Client: The target is a phage tail assembly protein from Betaproteobacteria: MELTLKHPFTNAAGQRIEKLTVRRAKRADMKAAAKYSKDEGEQEDFLFAQITGLTLEDIDQLDLADSKALTDTFRSMVDN

The starting binder is a nanobody: ELQLVESGGGLVQAGGSLTVSCAASGFDIEVGYMGWSRQAPGKERELVAAIILFRGTKYADTVKGRFTISRDNAKNTLYLQMNSLKPEDTAMYYCAKEVLRDGRYITYWGQGTQVTVSG

Folding the sequences together gives this model.
């Protein structure tokens, strides 16, 4: 599923990030996030990096509006 | 088909404890946005507790420290452990699932289980 960013950014590698391709998460992704950290916020960041192909640093650069849109995209995929 | 079936309600004396359960089917509760609400006669339904993926648990101020929401992913079941019960906790307790579908938030409710606190 594609998500067009309201606030595109240029990442540390010099790439312009204007949209995200979000894959469906699997049980393995949840397990990997749980192994990464016990902090739920860090688990979420790790999961979102995995399903978008972004780095954790890229996830940190998302505008809050785009971060909310990513959360809603993930939630919609889980619910449907 | 999404289904929520509450159980475990009953009559309990003030100061007592009770656990209510919600058996879920049609979705995986591990990734669910779920909670418990209650409705006393003549009052509006109010949120009691919620469990939200990556956001932990939330409680109404009136139940903090006394109630605990939890889940058993293997049984696909949501729980509400209620301690130090008061007559004011008397209500029909409903399990709820919030779903984001077609850009809209939809709440699915169970049938409810009655909790009555005497004394």
């Amino acid at each position: 599923m594609e998500l067009t960013l309201k606030h595109p950014f240029t990442n540390a590698a010099g790439q312009r990030i204007e949209k995200l391709t979000v894959r469906r998460a699997k049980r393995a992704d949840m397990k990997a996030a749980a192994k990464y950290s016990k902090d739920e916020g860090e688990q979420e960041d790790f999961l979102f990096a995995q399903i978008t192909g972004l780095t954790l640093e890229d996830i940190d650069q998302l505008d809050l509006a785009d971060s909310k849109a990513l959360t809603d995209t993930f939630r919609s995929m889980v619910d449907n | 088909e999404l289904q929520l079936v509450e159980s475990g309600g009953g009559l309990v004396q003030a100061g007592g404890s009770l656990t209510v359960s919600c058996a879920a089917s049609g979705f995986d509760i591990e990734v669910g946005y779920m909670g418990w609400s209650r409705q006393a006669p003549g009052k509006e339904r109010e949120l009691v507790a919620a469990i939200i993926l990556f956001r932990g648990t939330k409680y109404a101020d009136t139940v903090k420290g006394r109630f605990t929401i939890s889940r058993d992913n293997a049984k696909n079941t949501l729980y509400l452990q209620m301690n130090s019960l008061k007559p004011e906790d008397t209500a029909m307790y409903y399990c709820a699932k919030e779903v984001l579908r077609d850009g809209r938030y939809i709440t699915y409710w169970g049938q409810g289980t009655q909790v009555t606190v005497s004394g």

How does it sit?

Consultant: The structures and outcomes here are all computed predictions, with no experimental measurement behind them. Numbering runs sequentially along each chain.

All three CDR loops meet a mostly helical site. In CDR1, Asp28 pairs with target Arg27, while Val31 and Tyr33 rest on target Val78 and Arg75. In CDR2, Leu53 and Phe54 cover a hydrophobic patch around target Met30 and Phe74, and Arg55 pairs with target Glu44. CDR3 lies along the target's C-terminal end, from Asp72 to Asn80.

Client: What do V99Q and R101Y do in the first round?

Consultant: They give a poorer predicted binder, so the starting design remains the incumbent. Binder Val99 lies against target Asp79, and binder Arg101 hydrogen-bonds to target Asn80. The variant has no reliable placement, and neither mutation can be blamed alone.

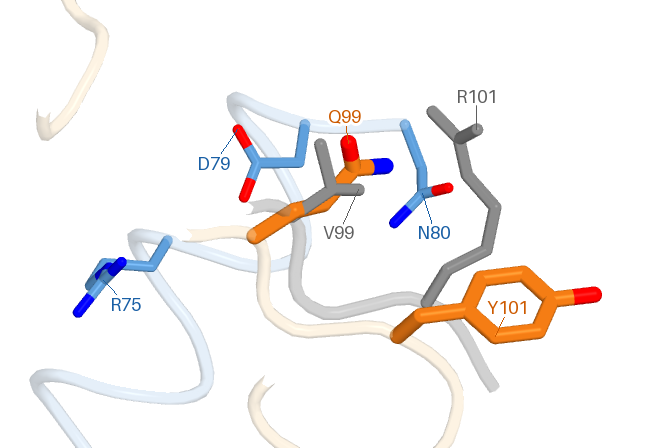
V99Q and R101Y near target Arg75, Asp79 and Asn80, with old side chains gray, new ones orange and target residues blue. These views use one predicted model apiece and draw its polar contacts as dashes; a bond that most other predictions lack is treated as absent in the text.

Client: And V99I with L100M?

Consultant: This is a better predicted binder and becomes the incumbent. Ile99 keeps the contact with target Asp79. Met100 retains leucine's packing on target Asp72 and backbone hydrogen bonds to Asp79 and Asn80, and also reaches Arg75 and Ser76. Binder Tyr105 now meets target Asp72 too. Flexible methionine may follow the helix better, though the pair shares the credit.

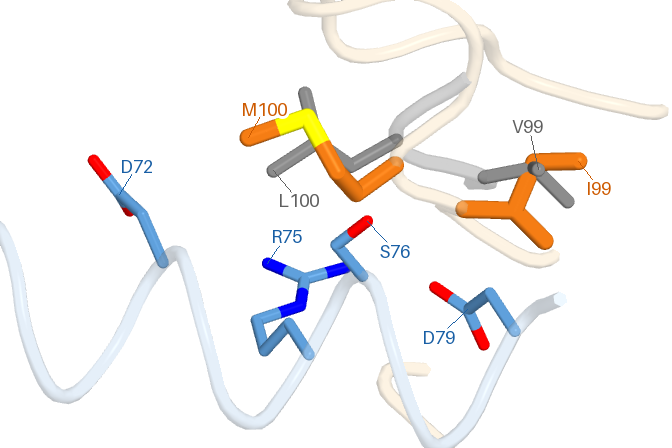
V99I and L100M beside target Asp72, Arg75, Ser76 and Asp79.

Client: What about I99R?

Consultant: It is a poorer predicted binder, so Ile99 stays. Isoleucine touches target Asp79, which might seem a natural partner for arginine, but the variant cannot be placed with confidence. A nearby opposite charge does not guarantee a salt bridge.

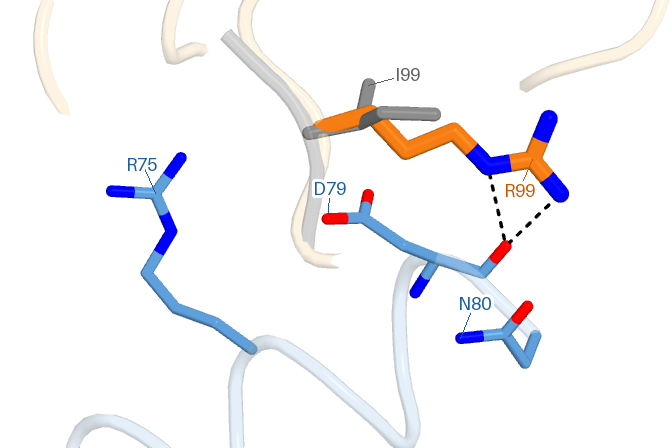
I99R near target Arg75, Asp79 and Asn80.

Client: How does V31Y in CDR1 fare?

Consultant: It makes a better predicted binder and is carried forward. In the incumbent, Val31 touches target Met30 and Val78, whereas tyrosine touches only Met30. Aromatic rings often sit well against methionine, but these contacts alone do not explain the gain.

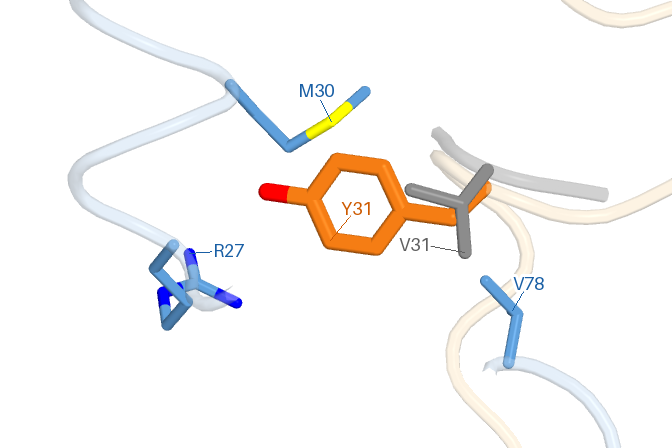
V31Y with target Arg27, Met30 and Val78.

Client: What happens with L53F and R55A in CDR2?

Consultant: The result is a much poorer predicted binder, and both are dropped. Leu53 fits against target Met30 and Phe74, and Arg55 forms a salt bridge with target Glu44. A larger ring could crowd the patch, and alanine cannot supply the charge, but without a dependable pose either cause is conjecture.

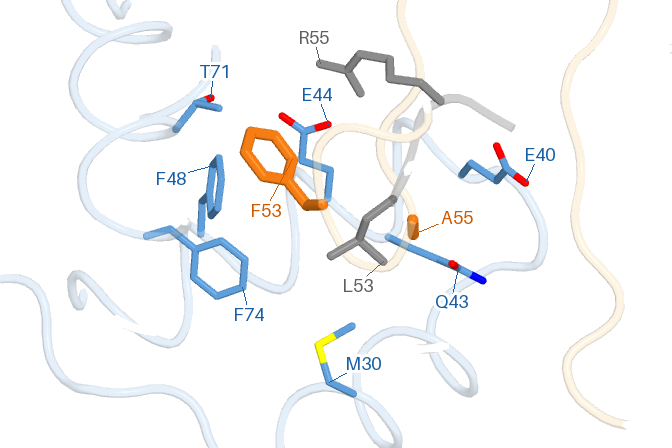
L53F and R55A among target residues including Met30, Glu44 and Phe74.

Client: And G32S with Y33D?

Consultant: Together they yield a better predicted binder, the new incumbent. Binder position 32 has no lasting target contact either way. At 33, a ring lying on target Arg75 gives way to a carboxylate that forms a salt bridge with it, while binder Glu98 loses its own bridge to that arginine. Binder Phe54 gains a backbone hydrogen bond to target Glu40. This round does not separate the two mutations.

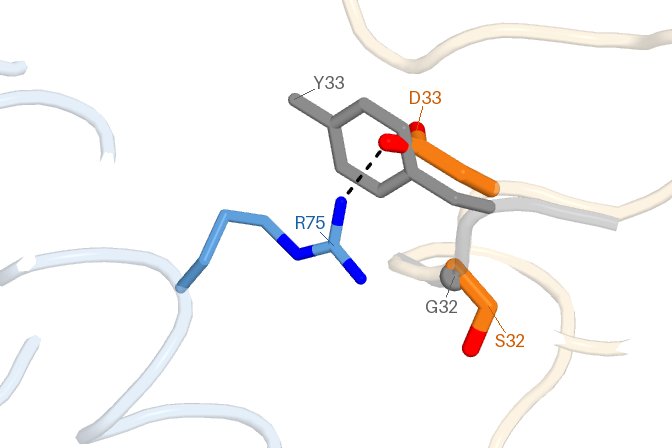
G32S and Y33D beside target Arg75.

Client: What does D33W do?

Consultant: It gives a poorer predicted binder, so Asp33 stays. Tryptophan lies against target Phe74 and Arg75, and the salt bridge to Arg75 passes back to binder Glu98. The added bulk apparently does not make up for losing a compact polar group.

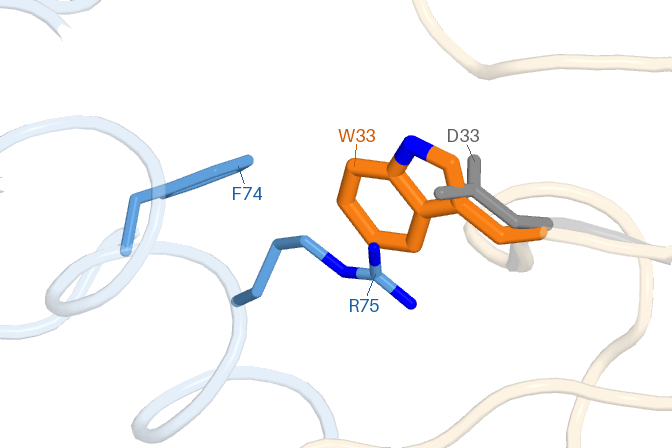
D33W with target Phe74 and Arg75.

Client: How about Y31P?

Consultant: That is a poorer predicted binder, and Tyr31 is retained. Proline touches target Val78 and makes a backbone hydrogen bond to Arg75, but target Met30 loses contact with both this position and binder Phe54. Uncovering that methionine plausibly costs more than the new contacts return.

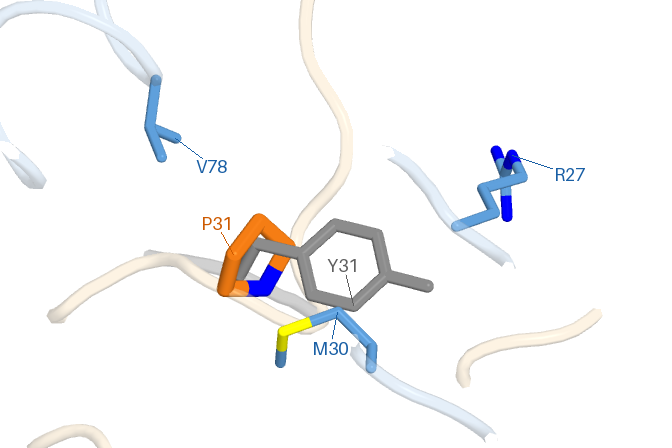
Y31P near target Arg27, Met30 and Val78.

Client: And I29V?

Consultant: A better predicted binder results, and Val29 joins the incumbent. Neither side chain holds a steady contact with the target, so the interface offers no explanation. An effect on how CDR1 settles is possible.

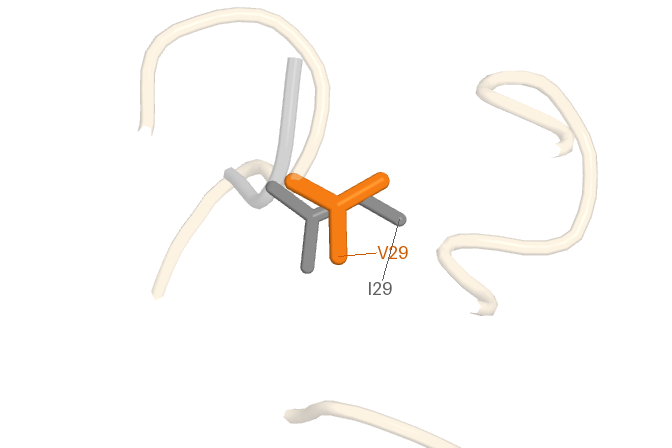
I29V, with no target residue close enough to draw.

Client: What comes of Y31D with S32P?

Consultant: This is a far poorer predicted binder, and neither is kept. In the current incumbent, Tyr31 rests on target Arg27 and Met30, hydrogen-bonds to Arg27 and makes a backbone hydrogen bond to Arg75. Aspartate keeps none of this, and Pro32 loses serine's faint touch on target Arg75.

Binder Leu53 and Phe54 also lose part of their hold on the hydrophobic patch. New polar links, including binder Glu30 to target Arg27, do not compensate. The missing ring, a stiffened loop or both could be responsible.

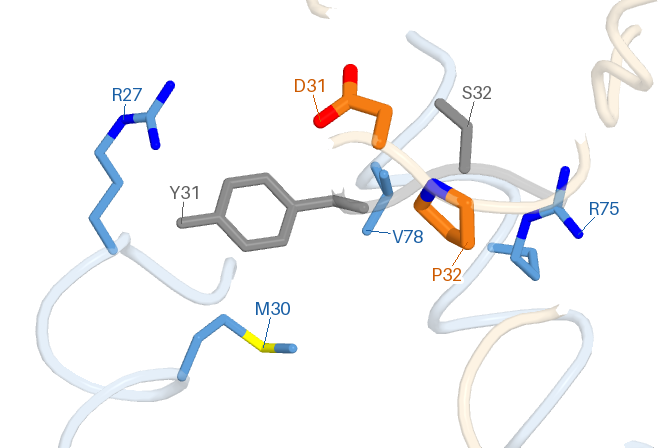
Y31D and S32P with target Arg27, Met30, Arg75 and Val78.

Client: What about D33S?

Consultant: It makes a much poorer predicted binder, leaving the incumbent unchanged. Asp33 both lies against target Arg75 and pairs with its charge, while serine only grazes it. Binder Tyr31 also loses its hydrogen bond to target Arg27, and binder Leu53 leaves target Met30. Serine may be too short to support this arrangement.

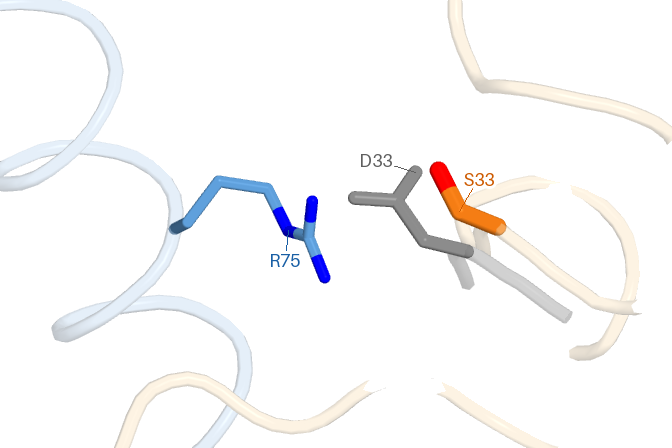
D33S beside target Arg75.

Client: And D33H together with G56P?

Consultant: The pair is a poorer predicted binder and is set aside. His33 still lies on target Arg75, with a hydrogen bond replacing the salt bridge. Backbone hydrogen bonds to target Glu40 disappear at binder positions 56 and 54. Proline has no backbone NH to donate, which may matter, although its effect is not isolated.

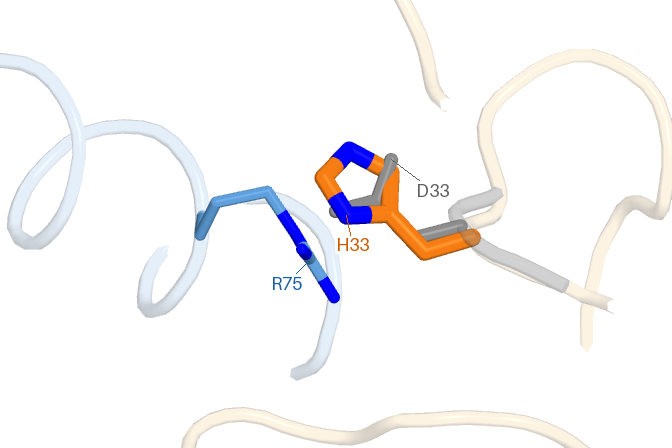
D33H beside target Arg75.

Client: How does M100K turn out?

Consultant: It is a poorer predicted binder, so Met100 stays. Lysine makes the same contacts, without forming a salt bridge to target Asp72. Binder Arg101 gains a hydrogen bond to the backbone of target Asp79, but binder Tyr105 leaves target Asp72 and binder Gly56 loses its bond to target Glu40. An uncharged chain may be easier to accommodate beside target Arg75.

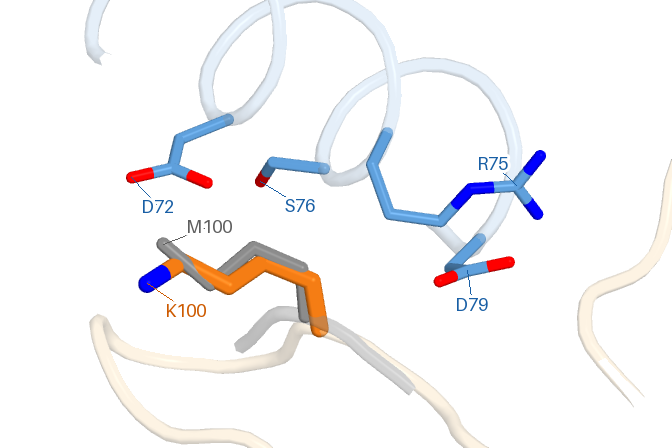
M100K with target Asp72, Arg75, Ser76 and Asp79.

Client: What if D33Y and M100L restore two starting residues?

Consultant: That produces a far poorer predicted binder, and the incumbent stands. No trustworthy pose emerges. The mutations remove both the carboxylate paired with target Arg75 and the methionine reaching Arg75 and Ser76, so a weaker fit around that arginine is a reasonable guess.

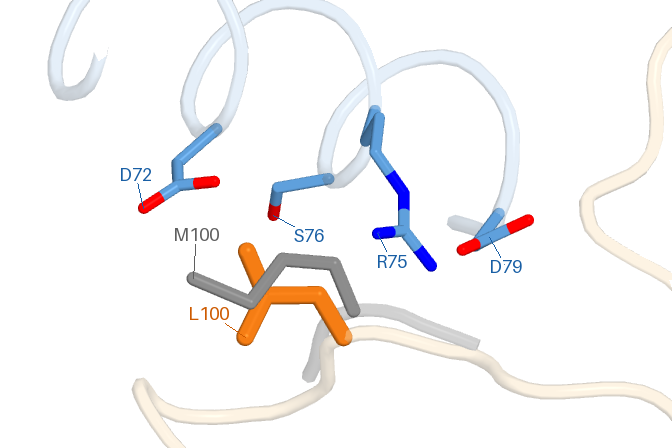
M100L with target Asp72, Arg75, Ser76 and Asp79.

Client: And G56K?

Consultant: The variant is a much poorer predicted binder, so Gly56 remains. Lysine forms a salt bridge with target Glu44, but binder Arg55 loses its own. The backbone bonds from binder positions 54 and 56 to target Glu40 vanish, as does the contact between binder Phe54 and target Phe74. Glycine probably permits a loop shape that serves its neighbours.

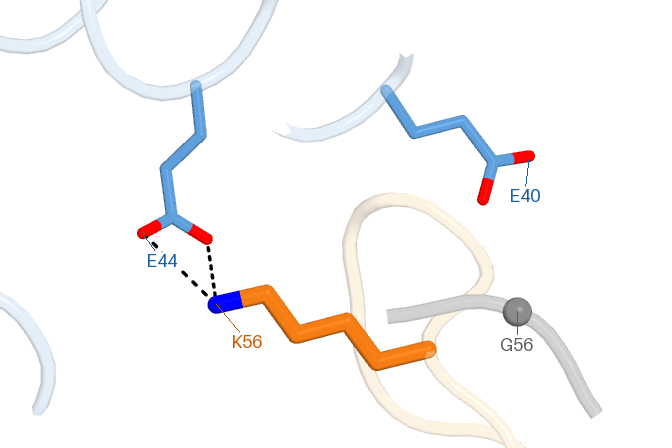
G56K near target Glu40 and Glu44.

Client: What does F54L do?

Consultant: It gives a far poorer predicted binder and is discarded. Phe54 spans target Met30, Gln43, Glu44, Leu47 and Phe74. Leucine misses Gln43 and Leu47 and loses the backbone bond to Glu40. Binder Leu53 also leaves target Met30, though binder Arg55 gains a hydrogen bond to target Thr71. The site seems to need the ring's breadth as well as its hydrophobicity.

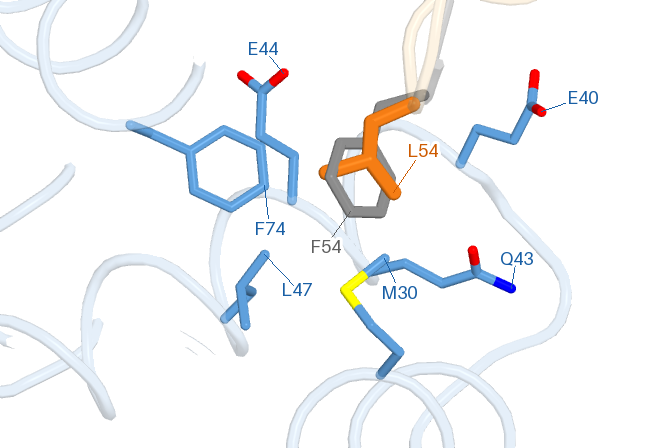
F54L among target Met30, Glu40, Gln43, Glu44, Leu47 and Phe74.

Client: And D33N?

Consultant: It is a better predicted binder and becomes the incumbent. Asparagine gives up the salt bridge and only brushes target Arg75, so the contacts do not explain the improvement. Since both serine and tryptophan fare worse than aspartate, the size and shape it shares with asparagine may matter more than charge.

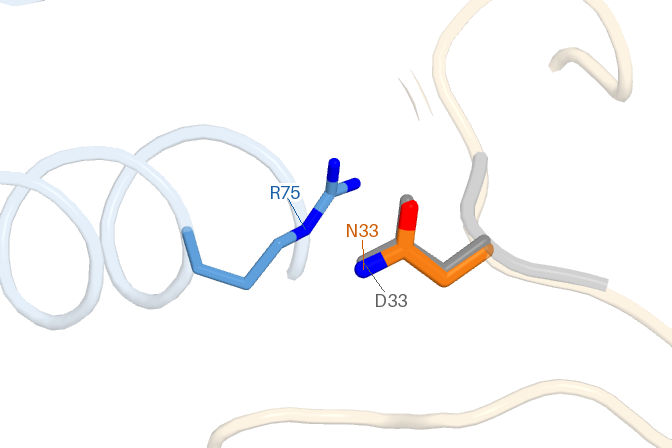
D33N beside target Arg75.

Client: Which design comes out best overall?

Consultant: The one carrying I29V, V31Y, G32S, Y33N, V99I and L100M. It is a far better predicted binder than the start, with a confidently modelled interface: ELQLVESGGGLVQAGGSLTVSCAASGFDVEYSNMGWSRQAPGKERELVAAIILFRGTKYADTVKGRFTISRDNAKNTLYLQMNSLKPEDTAMYYCAKEIMRDGRYITYWGQGTQVTVSG

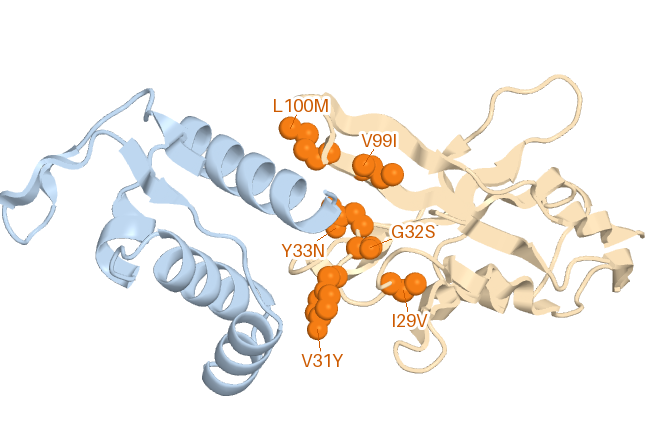
The final complex, with the target pale blue, the binder pale orange and side chains that differ from the start as orange spheres.

Client: So what does this target want from a binder?

Consultant: The predictions favor hydrophobic cover over target Met30 and Phe74, supplied by binder Leu53 and the broad ring of Phe54. Binder Tyr31 adds to the cover on target Met30 and hydrogen-bonds to Arg27 and Arg75. Around this core, binder Asp28, Arg55 and Lys97 pair with target Arg27, Glu44 and Asp79 respectively, though none is tested alone.

In CDR3, they favor uncharged Ile99 and Met100 along the target's last helix, with Arg101 and Tyr105 hydrogen-bonding to target Asn80 and Asp72. Elsewhere in the binder, they prefer valine at 29, glycine at 56 and a mid-sized polar residue at 33, ideally asparagine.

They argue against positive charges at binder positions 56, 99 and 100, even with target acids nearby, against removing the rings at 31 and 54, and against very small or bulky side chains at 33.